Mutating a minibinder against a Bifidobacterium substrate-binding protein

The chemical problem at this site was to cover a hydrophobic patch while accommodating the charges around it. The target, a substrate-binding domain-containing protein from Bifidobacterium, presented leucines and valines on a strand and a neighbouring helix, bordered by glutamates and many arginines. The binder was an 83-residue minibinder.

Target sequence: MRPNEPRYTPLEDPTNAEPRPRRPNERSYLSLVSADLNGRFATPALVGAENTLGAASHAVLLTNSRGDPKLERAHIDQLAARGVDGLLVLGGETDARPPVHPGTARDIPIVYTYAPSNDPKDCSVTCDNVAAGEAAINHLLDHGRRSIAVISGPEHYQATKDRILGANRTMQAAGLRFAVPTRYGNWHESWGRTAAGLILESGVQVNAIYCLNDMLARGAIDTILSCGLDVPGDIAVLGHDNWAVTATEGPVPITSFDNNLQEIGRRSARLLLDIIRGNPHHGTLTIGCSLVVRRSTVARR

Starting binder sequence: GDDEYRVRVRVISLGGQPDARVLLIVSPLGDDDDFDNLVIAMFPVDDPDDVDPDEVRDAADEVADFFDVTLGPMDDDIERVEF

A model of the two together, with the target as the first chain:
């Protein structure tokens, strides 16, 4: 015989659908809907989320939308129909995204992870790229680098805008300008090589380059070394993402920002559990990026 | 039948971290490239080099029960990926 009064936190909002009683020993299912399960940004966040959800005795189910919003909608509708208790919606970029809402009357708790919702009533968790840009410039200034150039990926990415905003703000506070105009291109190593070449050919003496990701930083280092210059001695180089292979496997290990994706996933899962228990959360929580200092900005002893 | 699914096992690790996860990849039997139909469960393991097949089978059965699908044979190959 099943108990008639299961332990749960019912939602008392008058817009909520009628809750059903839980069966004794029935596992609660939470679903992670990811834009790209094979991507470097998704997996650490999913691990952080699963660690939190598994410790709370929730089963975790994943679906892969591959960045297709129609497939994402179909997956969410199927999961809602099967009765999952909550959703983490994980994007591949920090650009804000439109909300997802199930096509049913059921009000499923949702947290947006990495790609925040553009609806301020939704709950989102992402990284603080403005603060990362500020910390990047502070690191270079603290090590005596005052003639700084920037190599960036595509201008339209929110991460680009935010890192450059933080960097500009910090340069202005120090009474400085970047040594050359910011070079925008793609996120690939070959663009880092080309952009560093253009900086070196400019005739302006640069003693640091802030590259907005590690691929660009690896490319810039290649070009600097091929011109007979030393990293960091002649030009310091700083990156972002902290991908182990790119950052550490090469002639100069790259000083880089870790996005703390596992913590982003952990916090997203904790907020989702809180919402399921009837405690609402709104807006976007940002998690600070951590600087990992290596030889590309600081000389080895 | 047409609802029969195969189970593949992937062990993932984060660099510099001691913990690992198993991904159970459940896909229709006979489809080799089927990310569109993929249902994955994820759970922690103590030792990424010695995954308990009984724990994998129990997790796969639970997923199968949740989605009301039939599982075919479990793939013996384990893919290991570090991020």
């Amino acid at each position: 015989m099943r108990p008639n009064e299961p332990r749960y936190t019912p939602l008392e909002d008058p817009t909520n659908a009628e809750p059903r009683p839980r069966r004794p020993n029935e596992r609660s299912y939470l679903s992670l809907v990811s834009a790209d399960l094979n991507g470097r940004f998704a997996t650490p966040a999913l691990v952080g989320a699963e660690n939190t959800l598994g410790a709370a005795s929730h089963a975790v189910l994943l679906t892969n939308s591959r960045g297709d919003p129609k497939l994402e909608r179909a997956h969410i509708d199927q999961l809602a129909a099967r009765g999952v208790d909550g959703l983490l919606v994980l994007g591949g970029e920090t650009d804000a995204r439109p909300p997802v809402h199930p096509g049913t009357a059921r009000d499923i708790p949702i947290v947006y992870t990495y790609a925040p919702s553009n609806d301020p009533k939704d709950c989102s968790v992402t990284c603080d790229n403005v603060a990362a840009g500020e910390a990047a410039i502070n690191h270079l200034l603290d090590h005596g680098r005052r003639s700084i150039a920037v190599i960036s990926g595509p201008e339209h990415y929110q991460a680009t805008k935010d890192r450059i905003l933080g960097a500009n703000r910090t340069m202005q506070a120090a009474g400085l300008r970047f040594a050359v105009p910011t070079r925008y291109g793609n996120w690939h190593e070959s663009w880092g090589r080309t952009a560093a070449g253009l900086i070196l050919e400019s005739g302006v003496q640069v003693n640091a380059i802030y590259c907005l990701n590690d691929m660009l930083a690896r490319g810039a280092i290649d070009t600097i070394l091929s011109c007979g210059l030393d990293v960091p001695g002649d030009i310091a180089v700083l990156g972002h993402d902290n991908w182990a292979v790119t950052a550490t496997e090469g002639p100069v290990p790259i000083t880089s920002f870790d996005n703390n994706l596992q913590e982003i996933g952990r916090r997203s899962a904790r907020l989702l559990l809180d919402i399921i228990r009837g405690n609402p959360h709104h807006g976007t929580l940002t998690i600070g990026c951590s600087l990992v200092v290596r030889r590309s900005t600081v000389a080895r002893r | 039948g047409d609802d029969e699914y195969r189970v593949r096992v992937r062990v993932i690790s984060l660099g510099g971290q001691p913990d690992a996860r198993v991904l159970l990849i459940v896909s229709p039997l006979g489809d080799d490239d089927d990310f569109d139909n993929l249902v994955i469960a994820m759970f922690p393991v103590d030792d990424p080099d010695d995954v308990d097949p009984d724990e994998v089978r129990d997790a796969a059965d639970e997923v199968a029960d949740f989605f009301d699908v039939t599982l075919g044979p479990m793939d013996d190959d384990i893919e290991r990926v570090e991020f």

Structures and outcomes alike were computed, and none was confirmed by experiment.

At the start, the binder's third strand made a backbone hydrogen bond from I40 to target L62 and laid M42 against target L46, E50 and L62. Its helix placed F66 and F67 on target L61. Each candidate was made from the working design, meaning the best one up to that point, and compared with it.

1. The L23A variant was predicted to bind more weakly than the working design and was dropped. L23, on the binder's second strand, had only grazed target L62, yet with alanine the complex could not be modelled with confidence. So slight a contact hardly explained the loss; the leucine may instead have supported the binder's own sheet.

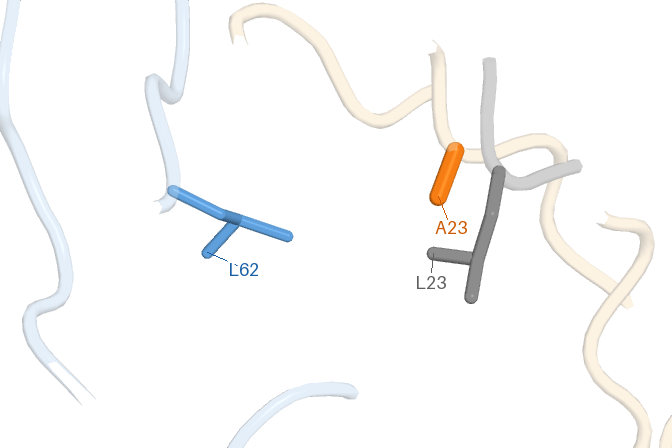
L23A is shown beside target L62, with the old side chain in gray, the new one in orange and the target in blue. Only one of the repeated predictions is pictured each time, with dashes for its possible hydrogen bonds; some don't hold up in repeat predictions, and the text doesn't count them.

2. With F35D, the modelled binder gripped the target about as tightly as before, so F35 stayed. The phenylalanine, in a binder loop, had rested against target R66. Aspartate also lay against that arginine and added a hydrogen bond involving the backbone, so a polar interaction may have made up for the missing ring.

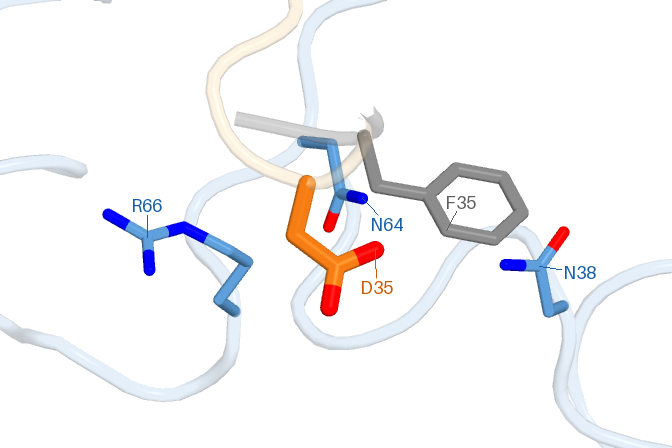
F35D is shown with target N38, N64 and R66.

3. Against the working design, D36E likely tied on predicted binding and was not kept. Binder D36, in the same loop, had formed a salt bridge with target R66. In a shifted pose, the longer glutamate instead touched target Y8 and L71 and made backbone-mediated hydrogen bonds with Y8 and H75. Binder I12 also reached target T43, and binder D19 bonded to target Q262. The two arrangements seemed to be worth about the same.

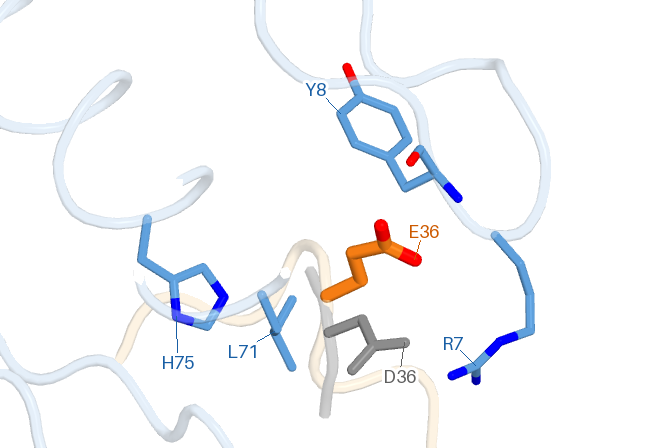
D36E is shown with target R7, Y8, L71 and H75, with the old binder laid onto the new pose.

4. L14Y was expected to leave binding as it was, and leucine remained. From the binder's first strand, L14 had covered target P44 and V47. Tyrosine held on to P44 but exchanged V47 for target Q262, apparently an even trade.

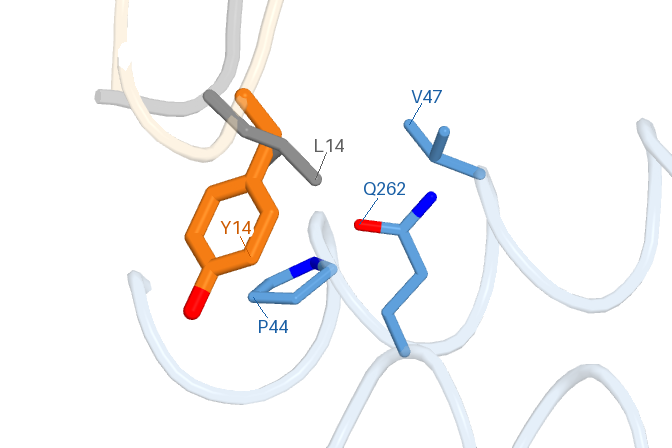
L14Y is shown with target P44, V47 and Q262.

5. Carrying L38M, the binder was probably no different in computed affinity, and the mutation was set aside. Binder L38, in the loop before the third strand, had only brushed target L62 and T63. The pose moved and methionine found no consistent partner, so one long hydrophobic side chain seemed to offer as little as the other.

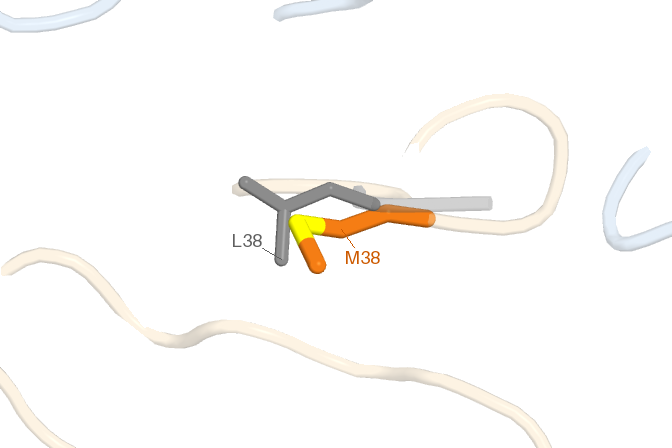
L38M is shown with no target residue close enough to be drawn.

6. The A41R variant was predicted to bind far more strongly and became the working design. On the binder's third strand, A41 had scarcely reached target V60, whereas arginine lay along target A59 and L61. The pose shifted, bringing binder M42 onto target V47 and binder D19 into a hydrogen bond with target Q262. The new positive charge sat near target R27, which would ordinarily be unfavourable. Presumably the packing of arginine's long aliphatic stem, together with the reseated binder, outweighed that repulsion.

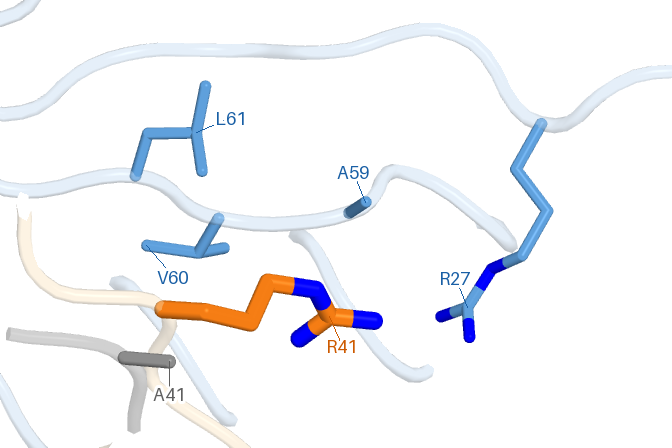
A41R is shown with target R27, A59, V60 and L61.

7. Once F35Y was made, the modelled grip was far looser, and the candidate was discarded. Binder F35 had packed against target R66, while tyrosine only skimmed R66 and N64. Since aspartate had preserved that packing and tied, losing it was a plausible cause, though the contacts did not explain why an added hydroxyl cost so much.

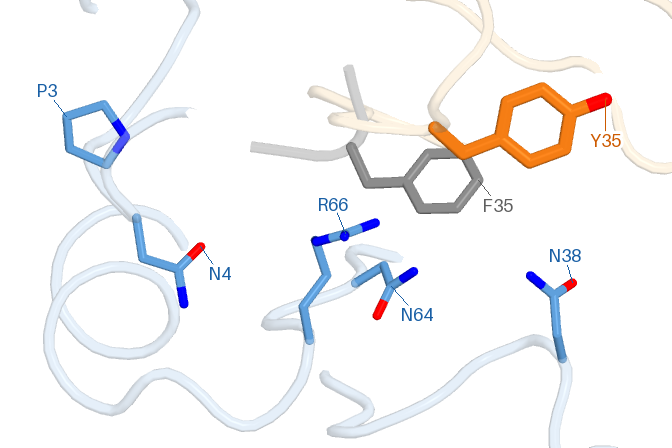
F35Y is shown with target residues including N38, N64 and R66.

8. R21H likely beat the working design on predicted binding and was carried forward with A41R. On the binder's second strand, R21 had lain against target V47 and E50 and formed a salt bridge with the latter. Histidine kept the packing and replaced the bridge with hydrogen bonds to target E50 and N51, while binder Q17 gained one to target Q262. The compact imidazole, able both to donate and to accept hydrogen bonds, probably suited these adjacent helix residues better than a flexible charge did.

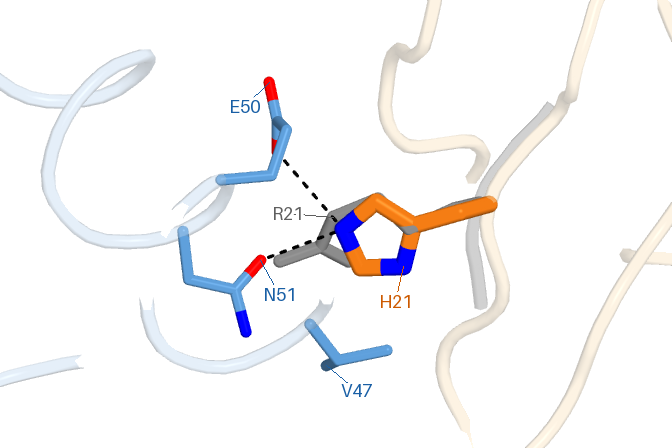
R21H is shown with target V47, E50 and N51.

9. F83D was expected to weaken binding greatly and was rejected. F83, ending the binder's fourth strand, had leaned on target R40 and T43; aspartate retained only T43. Binder R10 lost its hydrogen bond to target N38, and binder E62 came away from target Y29. New contacts from binder F35 and D36 to target L37 and R66, respectively, did not compensate. An extra carboxylate at the chain's already acidic end may have been costly to pull out of water.

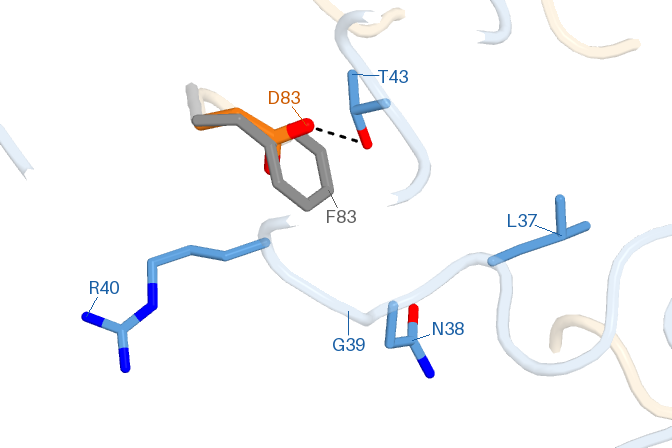
F83D is shown with target L37, N38, G39, R40 and T43.

10. With M42I, the design was probably a weaker binder by the computed comparison, so methionine stayed. From the third strand, binder M42 had reached target L46, V47, E50 and L62. Isoleucine preserved the backbone hydrogen bond with target V60 and touched E50, V60 and L62, but lost L46 and V47. The shorter, branched side chain seemed unable to extend as far across to the target helix.

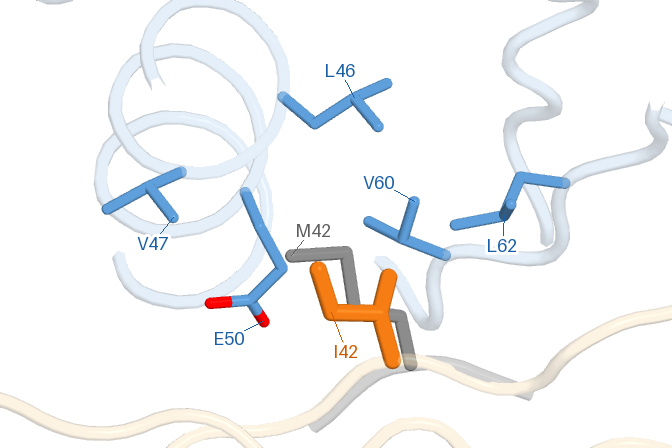
M42I is shown with target L46, V47, E50, V60 and L62.

11. The L23F variant showed predicted binding on par with the working design and was not adopted. Phenylalanine turned the leucine's glancing contact with target L62 into real packing, but the pose shifted and binder E62 lost both its hydrogen bond and its packing with target Y29. Those changes may have cancelled. Taken with alanine, this suggested that the position needed some bulk and that leucine supplied enough.

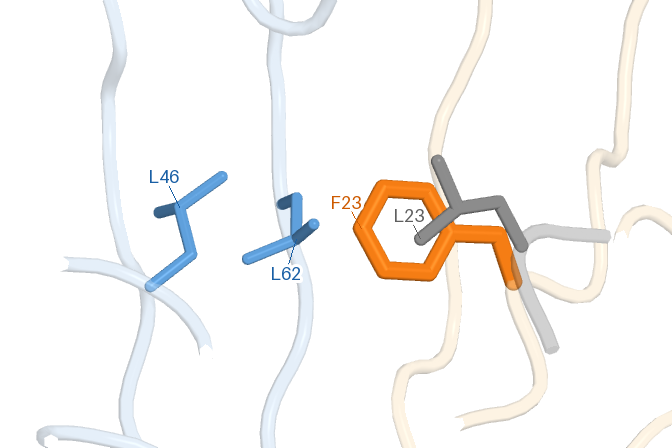
L23F is shown with target L46 and L62.

12. After L38A, the binder was modelled as gripping more tightly, and the mutation joined the working design. Leucine had made marginal contact with target T63, and alanine only grazed L62 and T63, so the main changes lay elsewhere. Binder F35 settled on target L37, and salt bridges formed from binder D36 to target R66 and from binder D65 to target R20, although binder F67 lost its backbone hydrogen bond to target R82. Given the tie with methionine, removing bulk probably let the loop and its surroundings seat better.

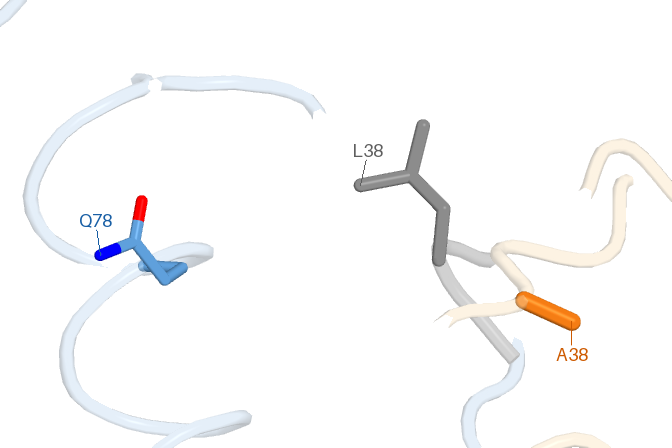
L38A is shown with target Q78.

13. Against the working design, I40R likely lost on predicted binding and was dropped. Like isoleucine, arginine at this third-strand position paired with the backbone of target L62 and packed against it. However, binder F35 left target L37 and binder E62 lost its hydrogen bond to target Y29, even as binder F67 regained its bond to target R82. The local contacts gave no explanation; perhaps the long, charged side chain disturbed the hydrophobic packing nearby.

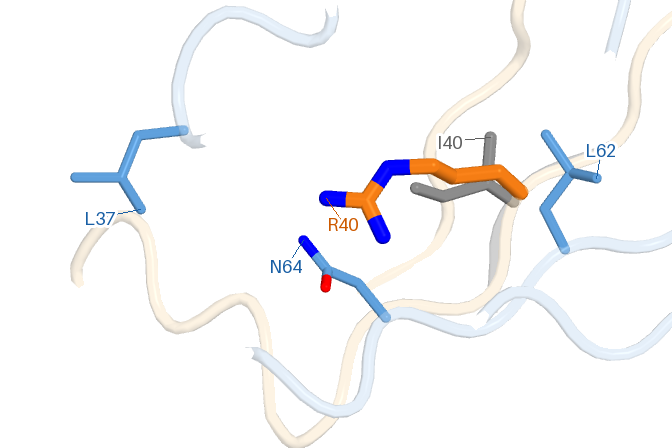
I40R is shown with target L37, L62 and N64.

14. F43Y was expected to make no difference to binding and was left out. Either ring at this position on the binder's third strand lay at the very limit of contact with target E50, so the hydroxyl appeared to have little to do. Elsewhere, the backbone hydrogen bond to target R82 passed from binder F66 to F67, and binder V69 met target L11.

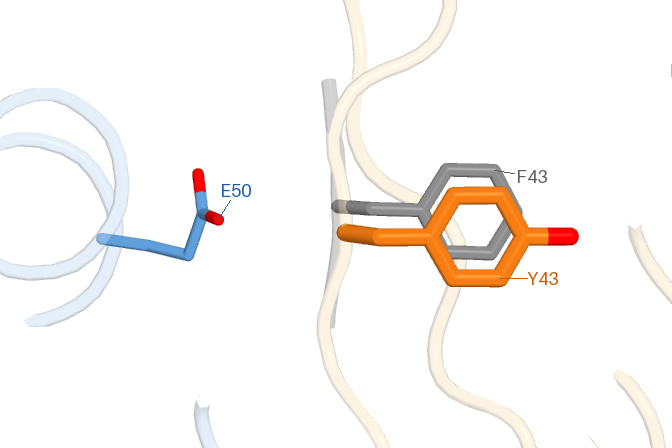
F43Y is shown with target E50.

15. Carrying N37I, the design was predicted to be a far weaker binder, and asparagine was retained. Binder N37 had sat lightly by target R7 and Y8, whereas isoleucine, in a shifted pose, sat just as lightly by target L62 and Q78. Binder H21 lost its packing on target E50, and binder R41 moved off target A59 and away from R27, while binder I12 gained target T43. Asparagine can adopt backbone angles that isoleucine resists, so a change in loop shape may have displaced the interface.

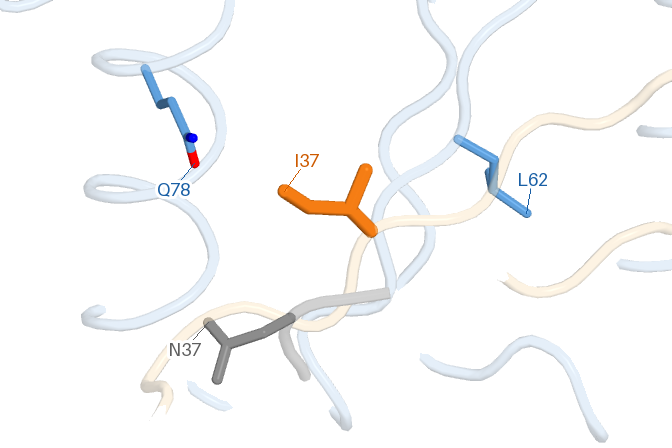
N37I is shown with target L62 and Q78, with the old binder laid onto the new pose.

16. The F83Q variant was computed to bind about as well as the working design, which kept F83. The ring had rested on target N38 and T43; glutamine gave up N38 but both packed against and hydrogen-bonded to T43. An aromatic residue was therefore dispensable here, which suggested that aspartate had suffered from its charge or shorter reach.

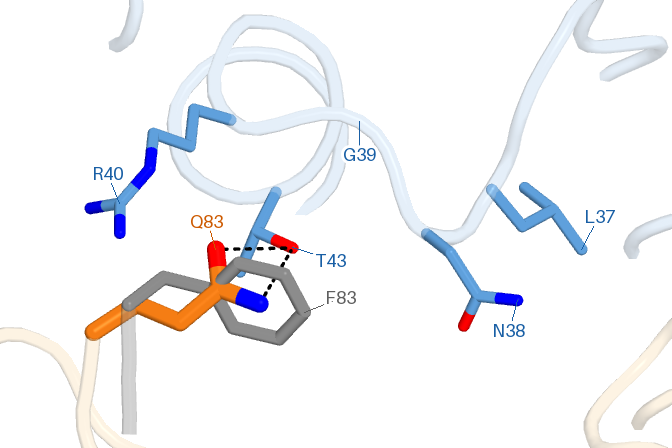
F83Q is shown with target L37, N38, G39, R40 and T43.

17. Once H21Y was made, the predicted grip loosened, so histidine stayed. Tyrosine still covered target V47 and E50 and hydrogen-bonded to target N51, but lost the hydrogen bond to E50. Arginine had made a polar link only to E50 and tyrosine only to N51, so histidine's advantage probably lay in engaging both.

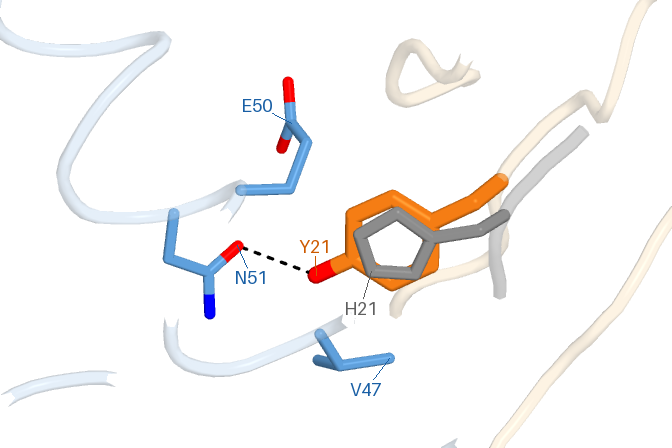
H21Y is shown with target V47, E50 and N51.

The best design overall was R21H+L38A+A41R. It had a confidently modelled interface and was predicted to bind far better than the start.

Final binder sequence: GDDEYRVRVRVISLGGQPDAHVLLIVSPLGDDDDFDNAVIRMFPVDDPDDVDPDEVRDAADEVADFFDVTLGPMDDDIERVEF

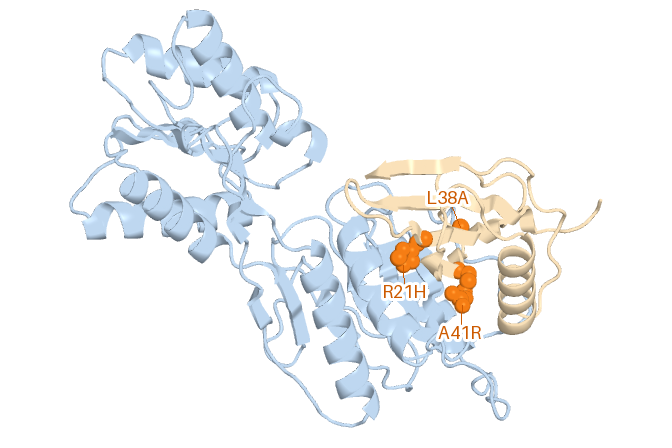
The whole final complex is shown with the target in pale blue, the binder in pale orange and the side chains of R21H+L38A+A41R as orange spheres.

The predictions favored a binder whose third strand paired with the target backbone at V60 and L62 and covered the hydrophobic surface on either side. On that binder strand, they preferred isoleucine to arginine at 40, the long stem of arginine at 41 over target A59 and L61, and unbranched methionine at 42 reaching target L46 and V47. At binder position 21 they favored histidine, bonded to both target E50 and N51. The binder helix completed the interface, with F66 and F67 on target L61 and R82 and with E62 and D65 facing target arginines, although those positions were never varied.

Around the binder's edges, the predictions favored a small residue at 38, asparagine at 37, and leucine or phenylalanine at 23, even though the first two hardly touched the target. They tolerated tyrosine at 14 or 43, aspartate at 35, glutamate at 36 and glutamine at 83. They argued against alanine at 23, isoleucine at 42 and tyrosine at 21, and most strongly against tyrosine at 35, isoleucine at 37 and aspartate at 83.